Side-chain lessons from a nanobody designed against a nucleotidyltransferase domain

The target is a nucleotidyltransferase domain-containing protein from Chloroflexota.

Target sequence: MDRQVSGYKEAVVETRQLQNLLDEIVRRILAISEPEQIILFGSYARGNPSPDSDLDLLVIGRGIDAPRQESIRLRQALRGLPVPIDVIVASREQIRRHQKSPGLIYGPILREGRILYDRPTAS

Starting nanobody, numbered sequentially along its chain: QWQLVESGGGLVQAGGSLRLSCTASGFAVSKEAVGWYRQTAGNEREWVAFIDGDGNTVYADSVKGRFTISRDNAKNTVYLQMNSLKPEDTAVYYCAAVDLSKRRKSWGQGTPVTVSS

The predicted pose of the binder on its target:
Amino acid sequence: MDRQVSGYKEAVVETRQLQNLLDEIVRRILAISEPEQIILFGSYARGNPSPDSDLDLLVIGRGIDAPRQESIRLRQALRGLPVPIDVIVASREQIRRHQKSPGLIYGPILREGRILYDRPTAS
Amino acid sequence: QWQLVESGGGLVQAGGSLRLSCTASGFAVSKEAVGWYRQTAGNEREWVAFIDGDGNTVYADSVKGRFTISRDNAKNTVYLQMNSLKPEDTAVYYCAAVDLSKRRKSWGQGTPVTVSS
């Protein structure tokens, strides 16, 4: 789609472009880690991003000792994608521990986020 | 069924070079994310590098500038060129591919690399 042509042509085309981006994001995160879930939140999850919006991700795993360092590692793997991406990393245990604390961000993300990846149960 | 087979591991002196190969069957390396990982005894597997379907490459900071991932689509093979090797690069090296449709990675069996001082 040429940016010099007037306006967006089709919402379906932009939705397909976003889904392709989200699939690539999931593919890259799975390539370097073993997450239990990847959750999209924020404006992209609500469907109202602006051109300046970050794409916001929560990555939930097991046994994450250094969540900040893991988020840096994941962001490095996501370099070169056409939108800015912010990554929050948490363990399932951290989320359980903090769900009862006021002011923490995990509750809204878990209620309102879009699940991009959920590890399959063994069958 | 996806299969990956690593080869090229061995013993090398510090400062030396080694090229690992990962030959895939059941999928095209040109269409999936394929990565290299390494594991030392008693530790979790550590991601080293990957190449995506578009050919973009990303490296862990510990190997950036020394290792190069590449692929040969005609041979369905992904390579890891390891230069300026250090003893801390000693590990079993694995390749894996992300099967997004099944939401999992398919792993090779690994190839050991030992870097002597």
């Amino acid at each position: 789609m040429d940016r010099q042509v007037s306006g967006y042509k089709e919402a379906v085309v932009e939705t397909r472009q976003l889904q392709n981006l989200l699939d690539e994001i999931v593919r890259r995160i799975l390539a370097i880690s073993e997450p239990e879930q990847i959750i999209l939140f924020g404006s992209y999850a609500r469907g109202n991003p602006s051109p300046d919006s970050d794409l916001d991700l929560l990555v939930i795993g097991r046994g994450i000792d250094a969540p900040r360092q893991e988020s840096i590692r994941l962001r490095q793997a996501l370099r070169g994608l056409p939108v800015p991406i912010d990554v929050i990393v948490a363990s399932r245990e951290q989320i359980r521990r903090h769900q009862k604390s006021p002011g923490l961000i995990y509750g809204p993300i878990l209620r309102e986020g879009r699940i991009l990846y959920d590890r399959p149960t063994a069958s | 069924q996806w299969q990956l087979v690593e080869s090229g591991g061995g013993l090398v002196q510090a400062g030396g070079s080694l090229r690992l190969s990962c030959t895939a069957s059941g999928f095209a390396v040109s269409k999936e994310a394929v990565g290299w990982y390494r594991q030392t005894a008693g530790n979790e597997r550590e991601w080293v590098a990957f190449i995506d379907g578009d050919g973009n490459t990303v490296y862990a900071d510990s190997v950036k500038g020394r290792f190069t991932i590449s692929r040969d689509n005609a041979k369905n093979t992904v390579y890891l060129q390891m230069n300026s090797l250090k003893p801390e690069d000693t590990a079993v090296y694995y390749c894996a591919a992300v099967d997004l449709s099944k939401r999992r990675k398919s792993w090779g069996q690994g190839t050991p690399v030992t870097v002597s001082s």

All structures and effects described here come from computational prediction, and none has been measured.

What does p.Asn56Thr, in the binder's CDR2, do to the starting design? Predicted affinity increases greatly. Asn56 only grazes Arg28 on a target helix, whereas threonine packs against it. Threonine branches close to the backbone and carries a methyl group, which may suit the hydrocarbon stem of arginine better than an amide does. This variant becomes the current lead.

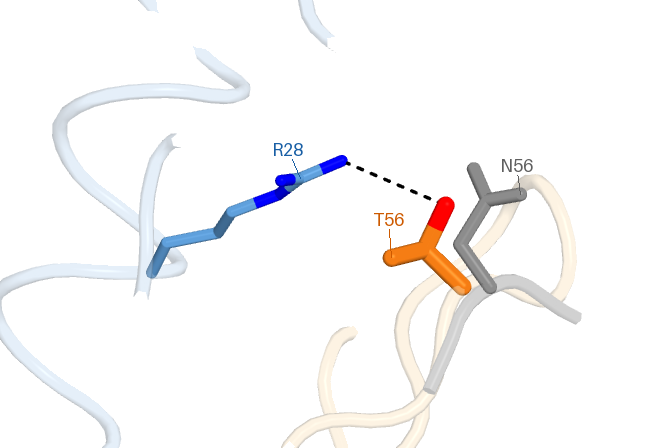
The p.Asn56Thr substitution beside target Arg28, with the old side chain gray, the new one orange and the target blue. Each close-up shows one of several predicted models, with close polar atoms joined by dashes; only those that persist from model to model count as bonds in the text.

How does the current lead respond to p.Arg103Leu in CDR3? The modelled interaction gets much weaker. Binder Arg103 lies against target Tyr117 and Pro120, hydrogen-bonds to Tyr117 through its own backbone, and also bonds to the backbone of target Asp118. With leucine, the nanobody has no reliable placement. Leucine's side chain cannot form hydrogen bonds, so polar contacts here may matter in this background. Arg103 stays.

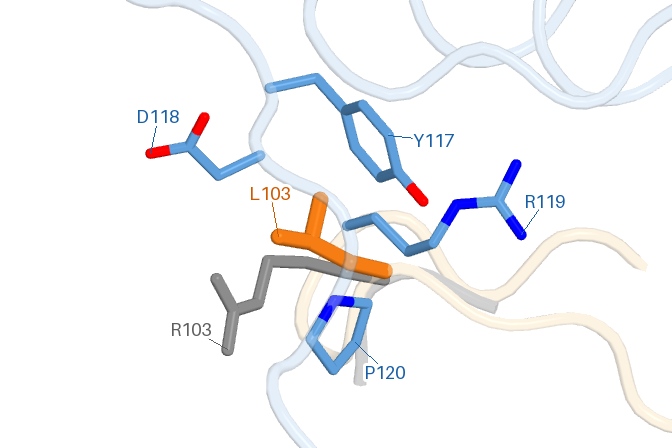
The p.Arg103Leu variant laid onto the earlier pose, beside target Tyr117, Asp118, Arg119 and Pro120.

What if p.Glu32Tyr and p.Ala33Asn in CDR1 come with p.Val98Trp in CDR3? Together they are predicted to diminish binding sharply, and are dropped. In the current lead, binder Glu32 forms a salt bridge with target Arg27, binder Ala33 rests on that arginine, and binder Val98 meets target Arg27, Leu30 and Ala31. The variant yields no trustworthy complex. Lost charge pairing or crowding against the helix could each be responsible.

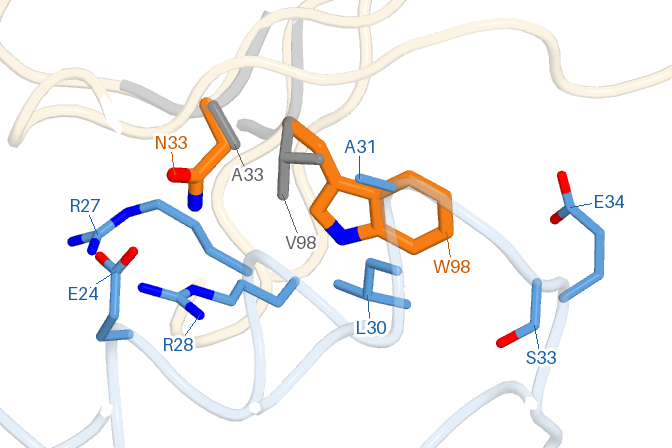
The p.Val98Trp and p.Ala33Asn substitutions overlaid on the earlier pose, near target Arg27, Leu30 and Ala31.

How does an aromatic ring fare in CDR3, with p.Arg103Trp? Predicted affinity decreases steeply, so arginine remains. Tryptophan does pack against target Tyr117, Asp118 and Pro120, but the hydrogen bonds to Tyr117 and Asp118 disappear. In this design, a broad ring apparently does not make up for them.

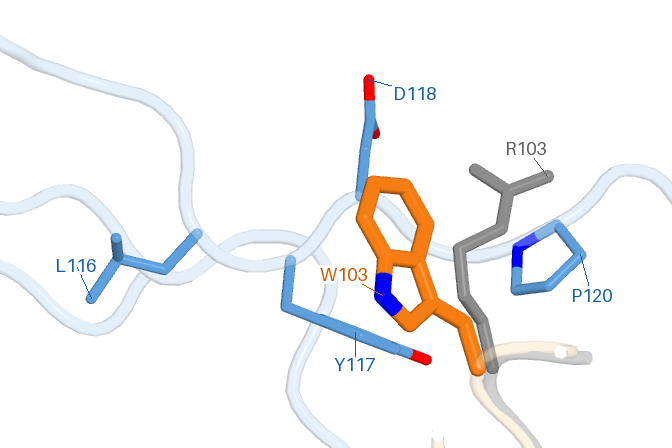
The p.Arg103Trp substitution with target Leu116, Tyr117, Asp118 and Pro120.

What follows from p.Val58Tyr in CDR2? The modelled interaction gets far weaker, and valine is kept. Val58 sits against target Ala77, while tyrosine finds no lasting partner and the nanobody shifts. Binder Tyr37 gains a hydrogen bond to the backbone of target Ser33, and binder Trp107 reaches target Glu34. However, Tyr37 stops packing against target Ala31, and target Arg28 loses its packing with binder Phe50 and its salt bridge with binder Asp52. The ring may be too large for valine's place.

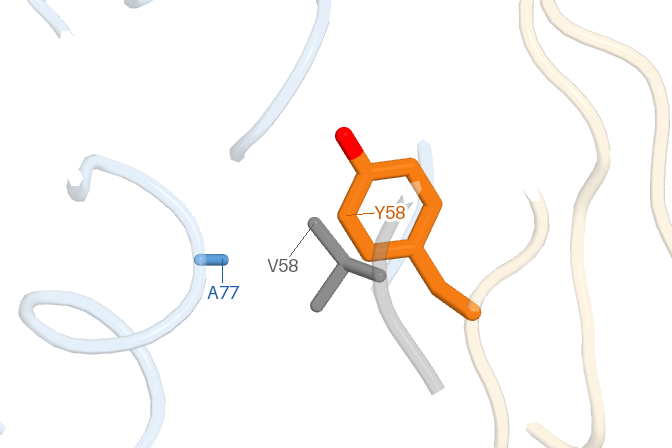
The p.Val58Tyr substitution and target Ala77.

What comes of combining p.Glu32Tyr with p.Leu100Ser and p.Lys105Trp in CDR3? This step is predicted to diminish binding severely and is discarded. Binder Leu100 normally covers target Asp23 and Val26. Binder Lys105 hydrogen-bonds to the backbone of target Leu30 and Ser33 and pairs with target Glu34. No dependable arrangement emerges for the variant, which gives up a hydrophobic side chain, the lysine's amino group and the acidic partner of target Arg27 all at once.

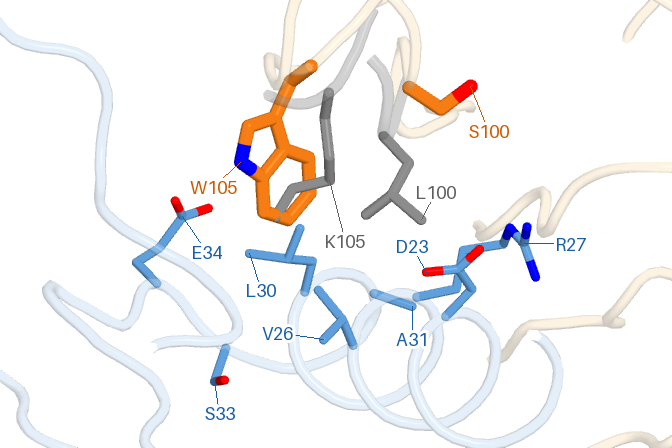
The p.Lys105Trp and p.Leu100Ser substitutions on the earlier pose, near target Asp23, Val26, Leu30, Ser33 and Glu34.

What happens when p.Asp54Gln removes a charge from CDR2? Predicted affinity is essentially unchanged. Binder Asp54 sits near the similarly negative target Glu24. Glutamine removes that pairing but only brushes target Arg28, while binder Phe50 picks up contact with target Ala77. Any relief from repulsion seems small or offset, and the current lead keeps Asp54.

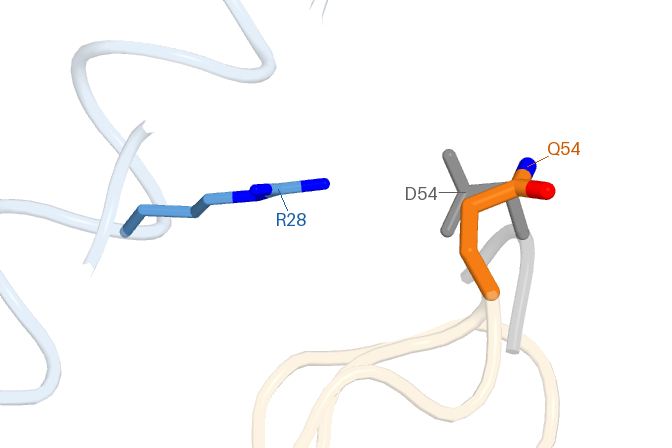
The p.Asp54Gln substitution beside target Arg28.

How do p.Glu32Asp, p.Thr56Val and p.Val58Tyr act together? Predicted affinity decreases greatly, and none is retained. The original residues contact target Arg27, Arg28 and Ala77, respectively, but the variant's position is uncertain. Aspartate shortens the reach of the acid, and valine removes threonine's hydroxyl. Tyr58 is already costly alone, so the other substitutions cannot be judged from this step.

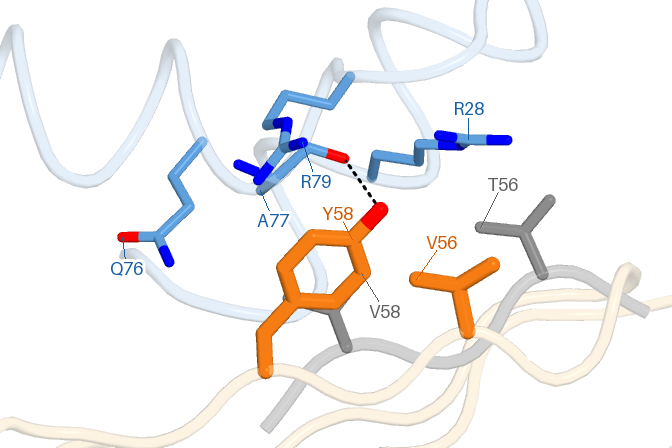
The p.Val58Tyr and p.Thr56Val substitutions with target Arg28, Gln76, Ala77 and Arg79.

What about reshaping CDR3 with p.Val98Leu, p.Leu100Trp and p.Arg103Gln? The modelled interaction gets much weaker, leaving the current lead in place. Binder Val98 and Leu100 fit along the target helix between Asp23 and Ala31, while binder Arg103 holds the strand at target Tyr117. The variant cannot be placed with confidence. Extra bulk at the helix and altered bonding at the strand are both plausible causes.

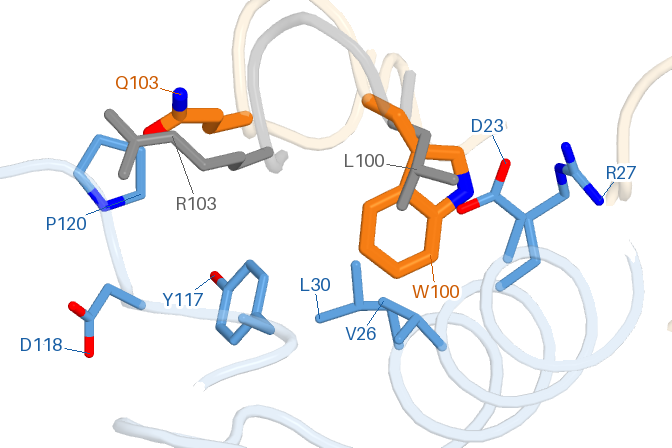
The p.Leu100Trp and p.Arg103Gln substitutions on the earlier pose, near target Asp23, Val26, Tyr117 and Pro120.

Where do p.Lys31Arg and p.Val34Thr in CDR1, together with p.Val98Tyr, take the design? They are predicted to diminish binding strongly and are set aside. Binder Lys31 and Val34 have no consistent target contact, and the variant has no well-defined binding mode. Suspicion falls on putting a ring where Val98 meets target Arg27, Leu30 and Ala31, although indirect effects from CDR1 remain possible.

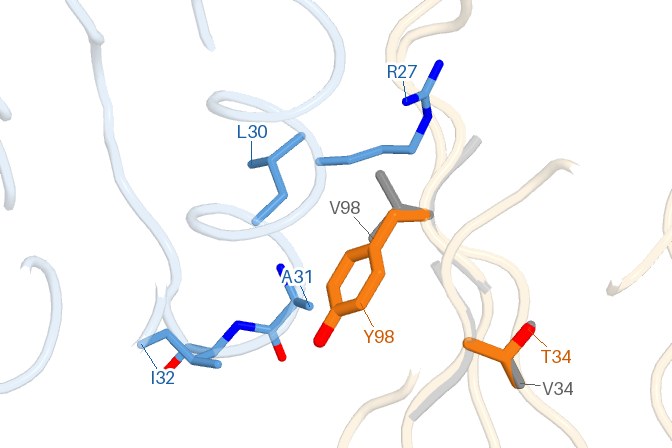
The p.Val98Tyr and p.Val34Thr substitutions on the earlier pose, with target Arg27, Leu30, Ala31 and Ile32.

What does p.Lys105Thr do by itself? Predicted affinity decreases sharply, and the lysine stays. No convincing complex forms in the model. Threonine is short and neutral, so it cannot keep the salt bridge to target Glu34 and probably cannot reach the backbone of target Leu30 and Ser33. Lysine's positive tip appears well matched to this helix end, where backbone carbonyls are typically exposed.

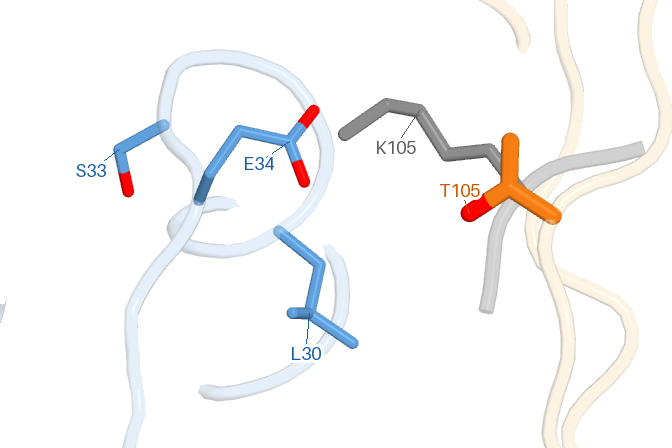
The p.Lys105Thr variant laid onto the earlier pose, beside target Leu30, Ser33 and Glu34.

How does a more negative binder fare, with p.Ala33Asp, p.Thr56Glu and the CDR3 substitution p.Lys102Ile? The modelled interaction gets far weaker, and the set is rejected. Binder Ala33 and Thr56 lie against target Arg27 and Arg28, respectively, while binder Lys102 only skims target Pro120. Acids near arginines might seem attractive, yet the variant finds no reliable position. These close-packed sites may lack room for a charged group.

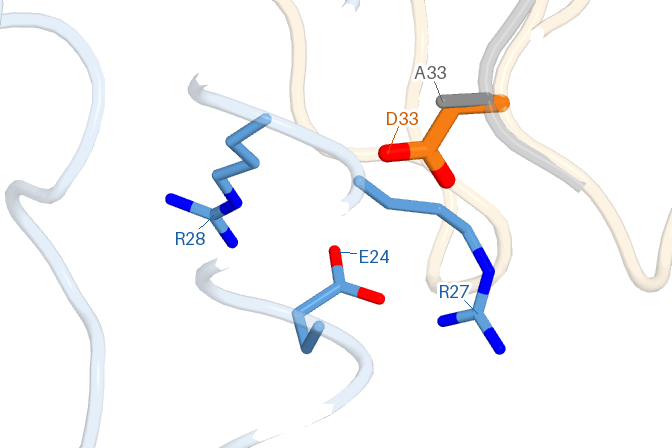
The p.Ala33Asp substitution on the earlier pose, near target Glu24, Arg27 and Arg28.

And what of a neutral replacement in CDR2, p.Thr56Gln? It is predicted to diminish binding greatly, so Thr56 is kept. Threonine's packing against target Arg28 gives way to an uncertain placement. Both asparagine and glutamine fall well short of threonine, suggesting that this position prefers a compact, branched side chain to an amide.

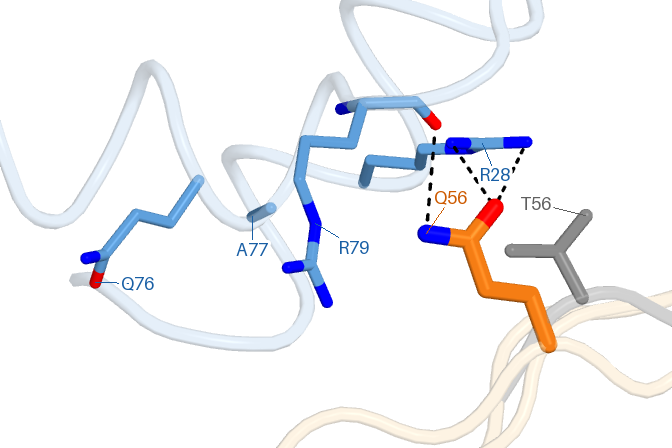
The p.Thr56Gln substitution with target Arg28, Gln76, Ala77 and Arg79.

What results from p.Lys31Gln, p.Ala33Ser and p.Arg103Thr? Predicted affinity decreases steeply, and the current lead stands. Binder Lys31 has no stable partner, but binder Ala33 touches target Arg27, and binder Arg103 engages target Tyr117, Asp118 and Pro120. The new contacts are too uncertain to read. A cost from losing Arg103 would fit the earlier steps, though it is not isolated here.

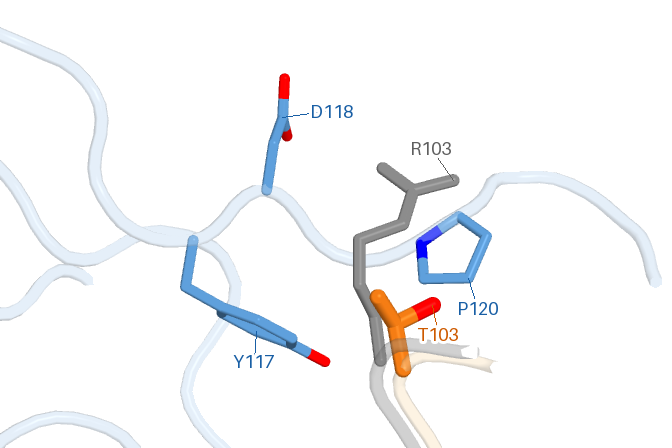
The p.Arg103Thr substitution beside target Tyr117, Asp118 and Pro120.

What is the effect of p.Val98Phe alone? The modelled interaction gets much weaker, and Val98 remains. Valine nestles against target Arg27, Leu30 and Ala31, whereas the phenylalanine variant has no dependable fit. Since both residues are hydrophobic, size or shape is the likely problem. That agrees with the combinations that put tryptophan, leucine or tyrosine here.

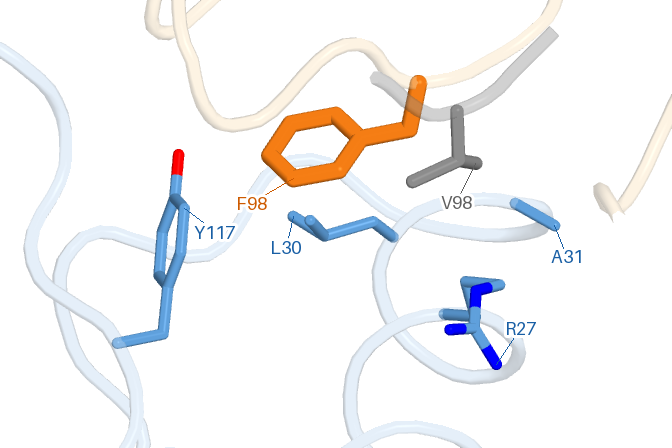
The p.Val98Phe variant laid onto the earlier pose, near target Arg27, Leu30, Ala31 and Tyr117.

What if p.Val34Thr and p.Arg103Leu come with p.Asp52Phe in CDR2? The combination is predicted to boost binding greatly and becomes the current lead. Binder Thr34, like the valine before it, makes no lasting target contact. Binder Asp52 pairs with target Arg28 but lies near the negative target Glu24; phenylalanine replaces this with packing against target Arg28 and Ala77. Binder Leu103 keeps contact with target Tyr117 and Pro120 without arginine's hydrogen bonds. Elsewhere, binder Trp47 gains target Arg73, while binder Phe50 releases target Arg28 and Ile32.

Because p.Arg103Leu alone is strongly unfavorable, its effect evidently depends on its companions. The new packing by Phe52 is a tempting explanation, but no variant separates it from Thr34 or tests it alone.

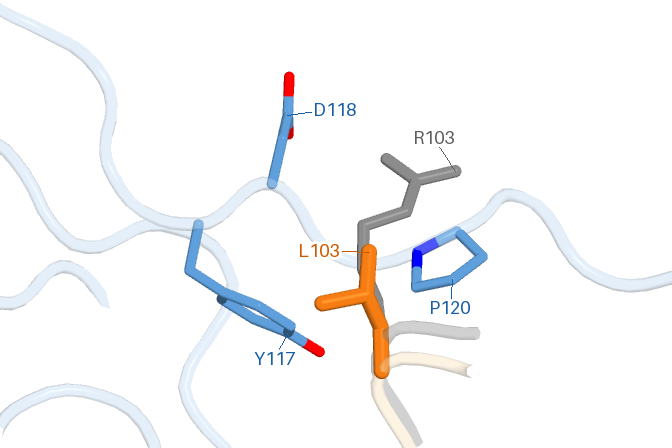
The p.Arg103Leu substitution with target Tyr117, Asp118 and Pro120.

How does this design take p.Lys105Tyr? Predicted affinity decreases greatly, so lysine is retained. Tyrosine preserves the hydrogen bonds to the backbone of target Leu30 and Ser33 and adds packing against Leu30, while binder Phe52 gains contact with target Ala31. The salt bridge to target Glu34 is lost, however. As with threonine and tryptophan here, the missing positive charge is a likely cost.

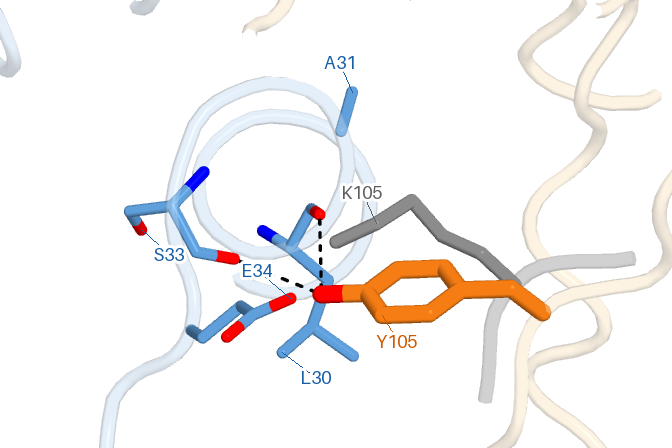
The p.Lys105Tyr substitution beside target Leu30, Ala31, Ser33 and Glu34.

What does p.Asp54His do in CDR2? The modelled interaction gets far weaker, and aspartate stays. In the current lead, binder Asp54 forms a salt bridge with target Arg28; with histidine, no reliable complex is found. The earlier tolerance of glutamine belongs to a design in which binder Asp52 pairs with that arginine. With Asp52 gone, the charge at position 54 may matter more, though histidine's shape could also contribute.

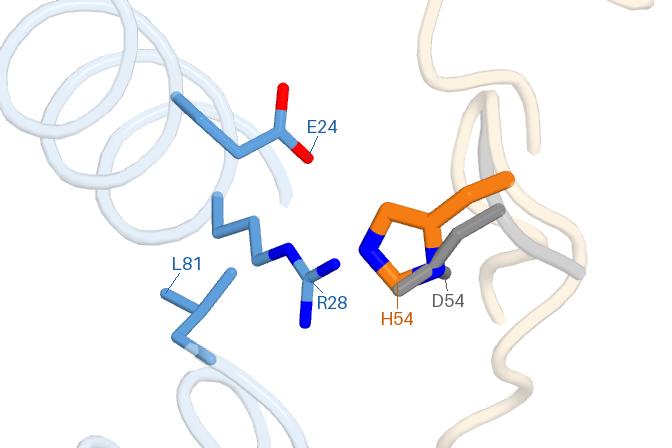
The p.Asp54His variant laid onto the earlier pose, with target Glu24, Arg28 and Leu81.

The best design overall carries p.Val34Thr, p.Asp52Phe, p.Asn56Thr and p.Arg103Leu. Its predicted affinity is far above that of the starting nanobody, and its interface is modelled with confidence.

Final sequence: QWQLVESGGGLVQAGGSLRLSCTASGFAVSKEATGWYRQTAGNEREWVAFIFGDGTTVYADSVKGRFTISRDNAKNTVYLQMNSLKPEDTAVYYCAAVDLSKLRKSWGQGTPVTVSS

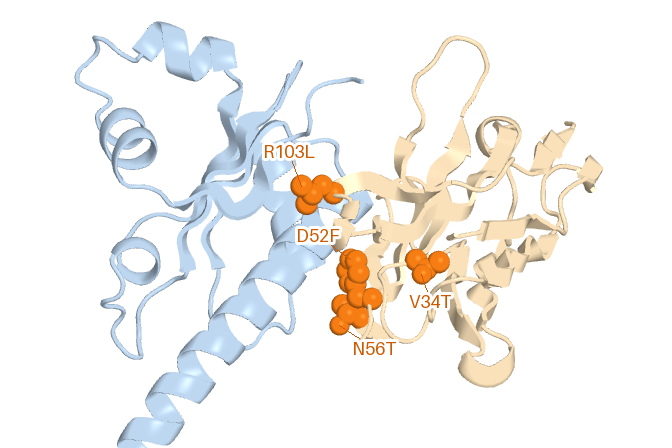
The whole final complex, with the target pale blue, the binder pale orange and side chains that differ from the start as orange spheres.

The predictions favor a binder that fits closely along the target helix from Asp23 to Ile32. On the binder, that means a small Ala33, a compact Val98 and a hydrophobic Leu100, although only position 98 is tested alone. The binder's aromatic Tyr37, Trp47 and Phe50, never varied, cover target Ala31 and Ile32. In CDR2, Phe52 spans target Arg28 and Ala77, with short, branched residues favored nearby: Val58 on target Ala77, and Thr56, which now rests on target Arg79. Binder position 103 packs against target Tyr117 and Pro120, with leucine favored only in the company of Thr34 and Phe52.

Around this packing, the predictions favor complementary charges: binder Lys105 for target Glu34, a CDR2 aspartate for target Arg28 and, less certainly, binder Glu32 for target Arg27. They disfavor bulky rings at binder positions 58 and 98, amides at 56 and neutral replacements at 105.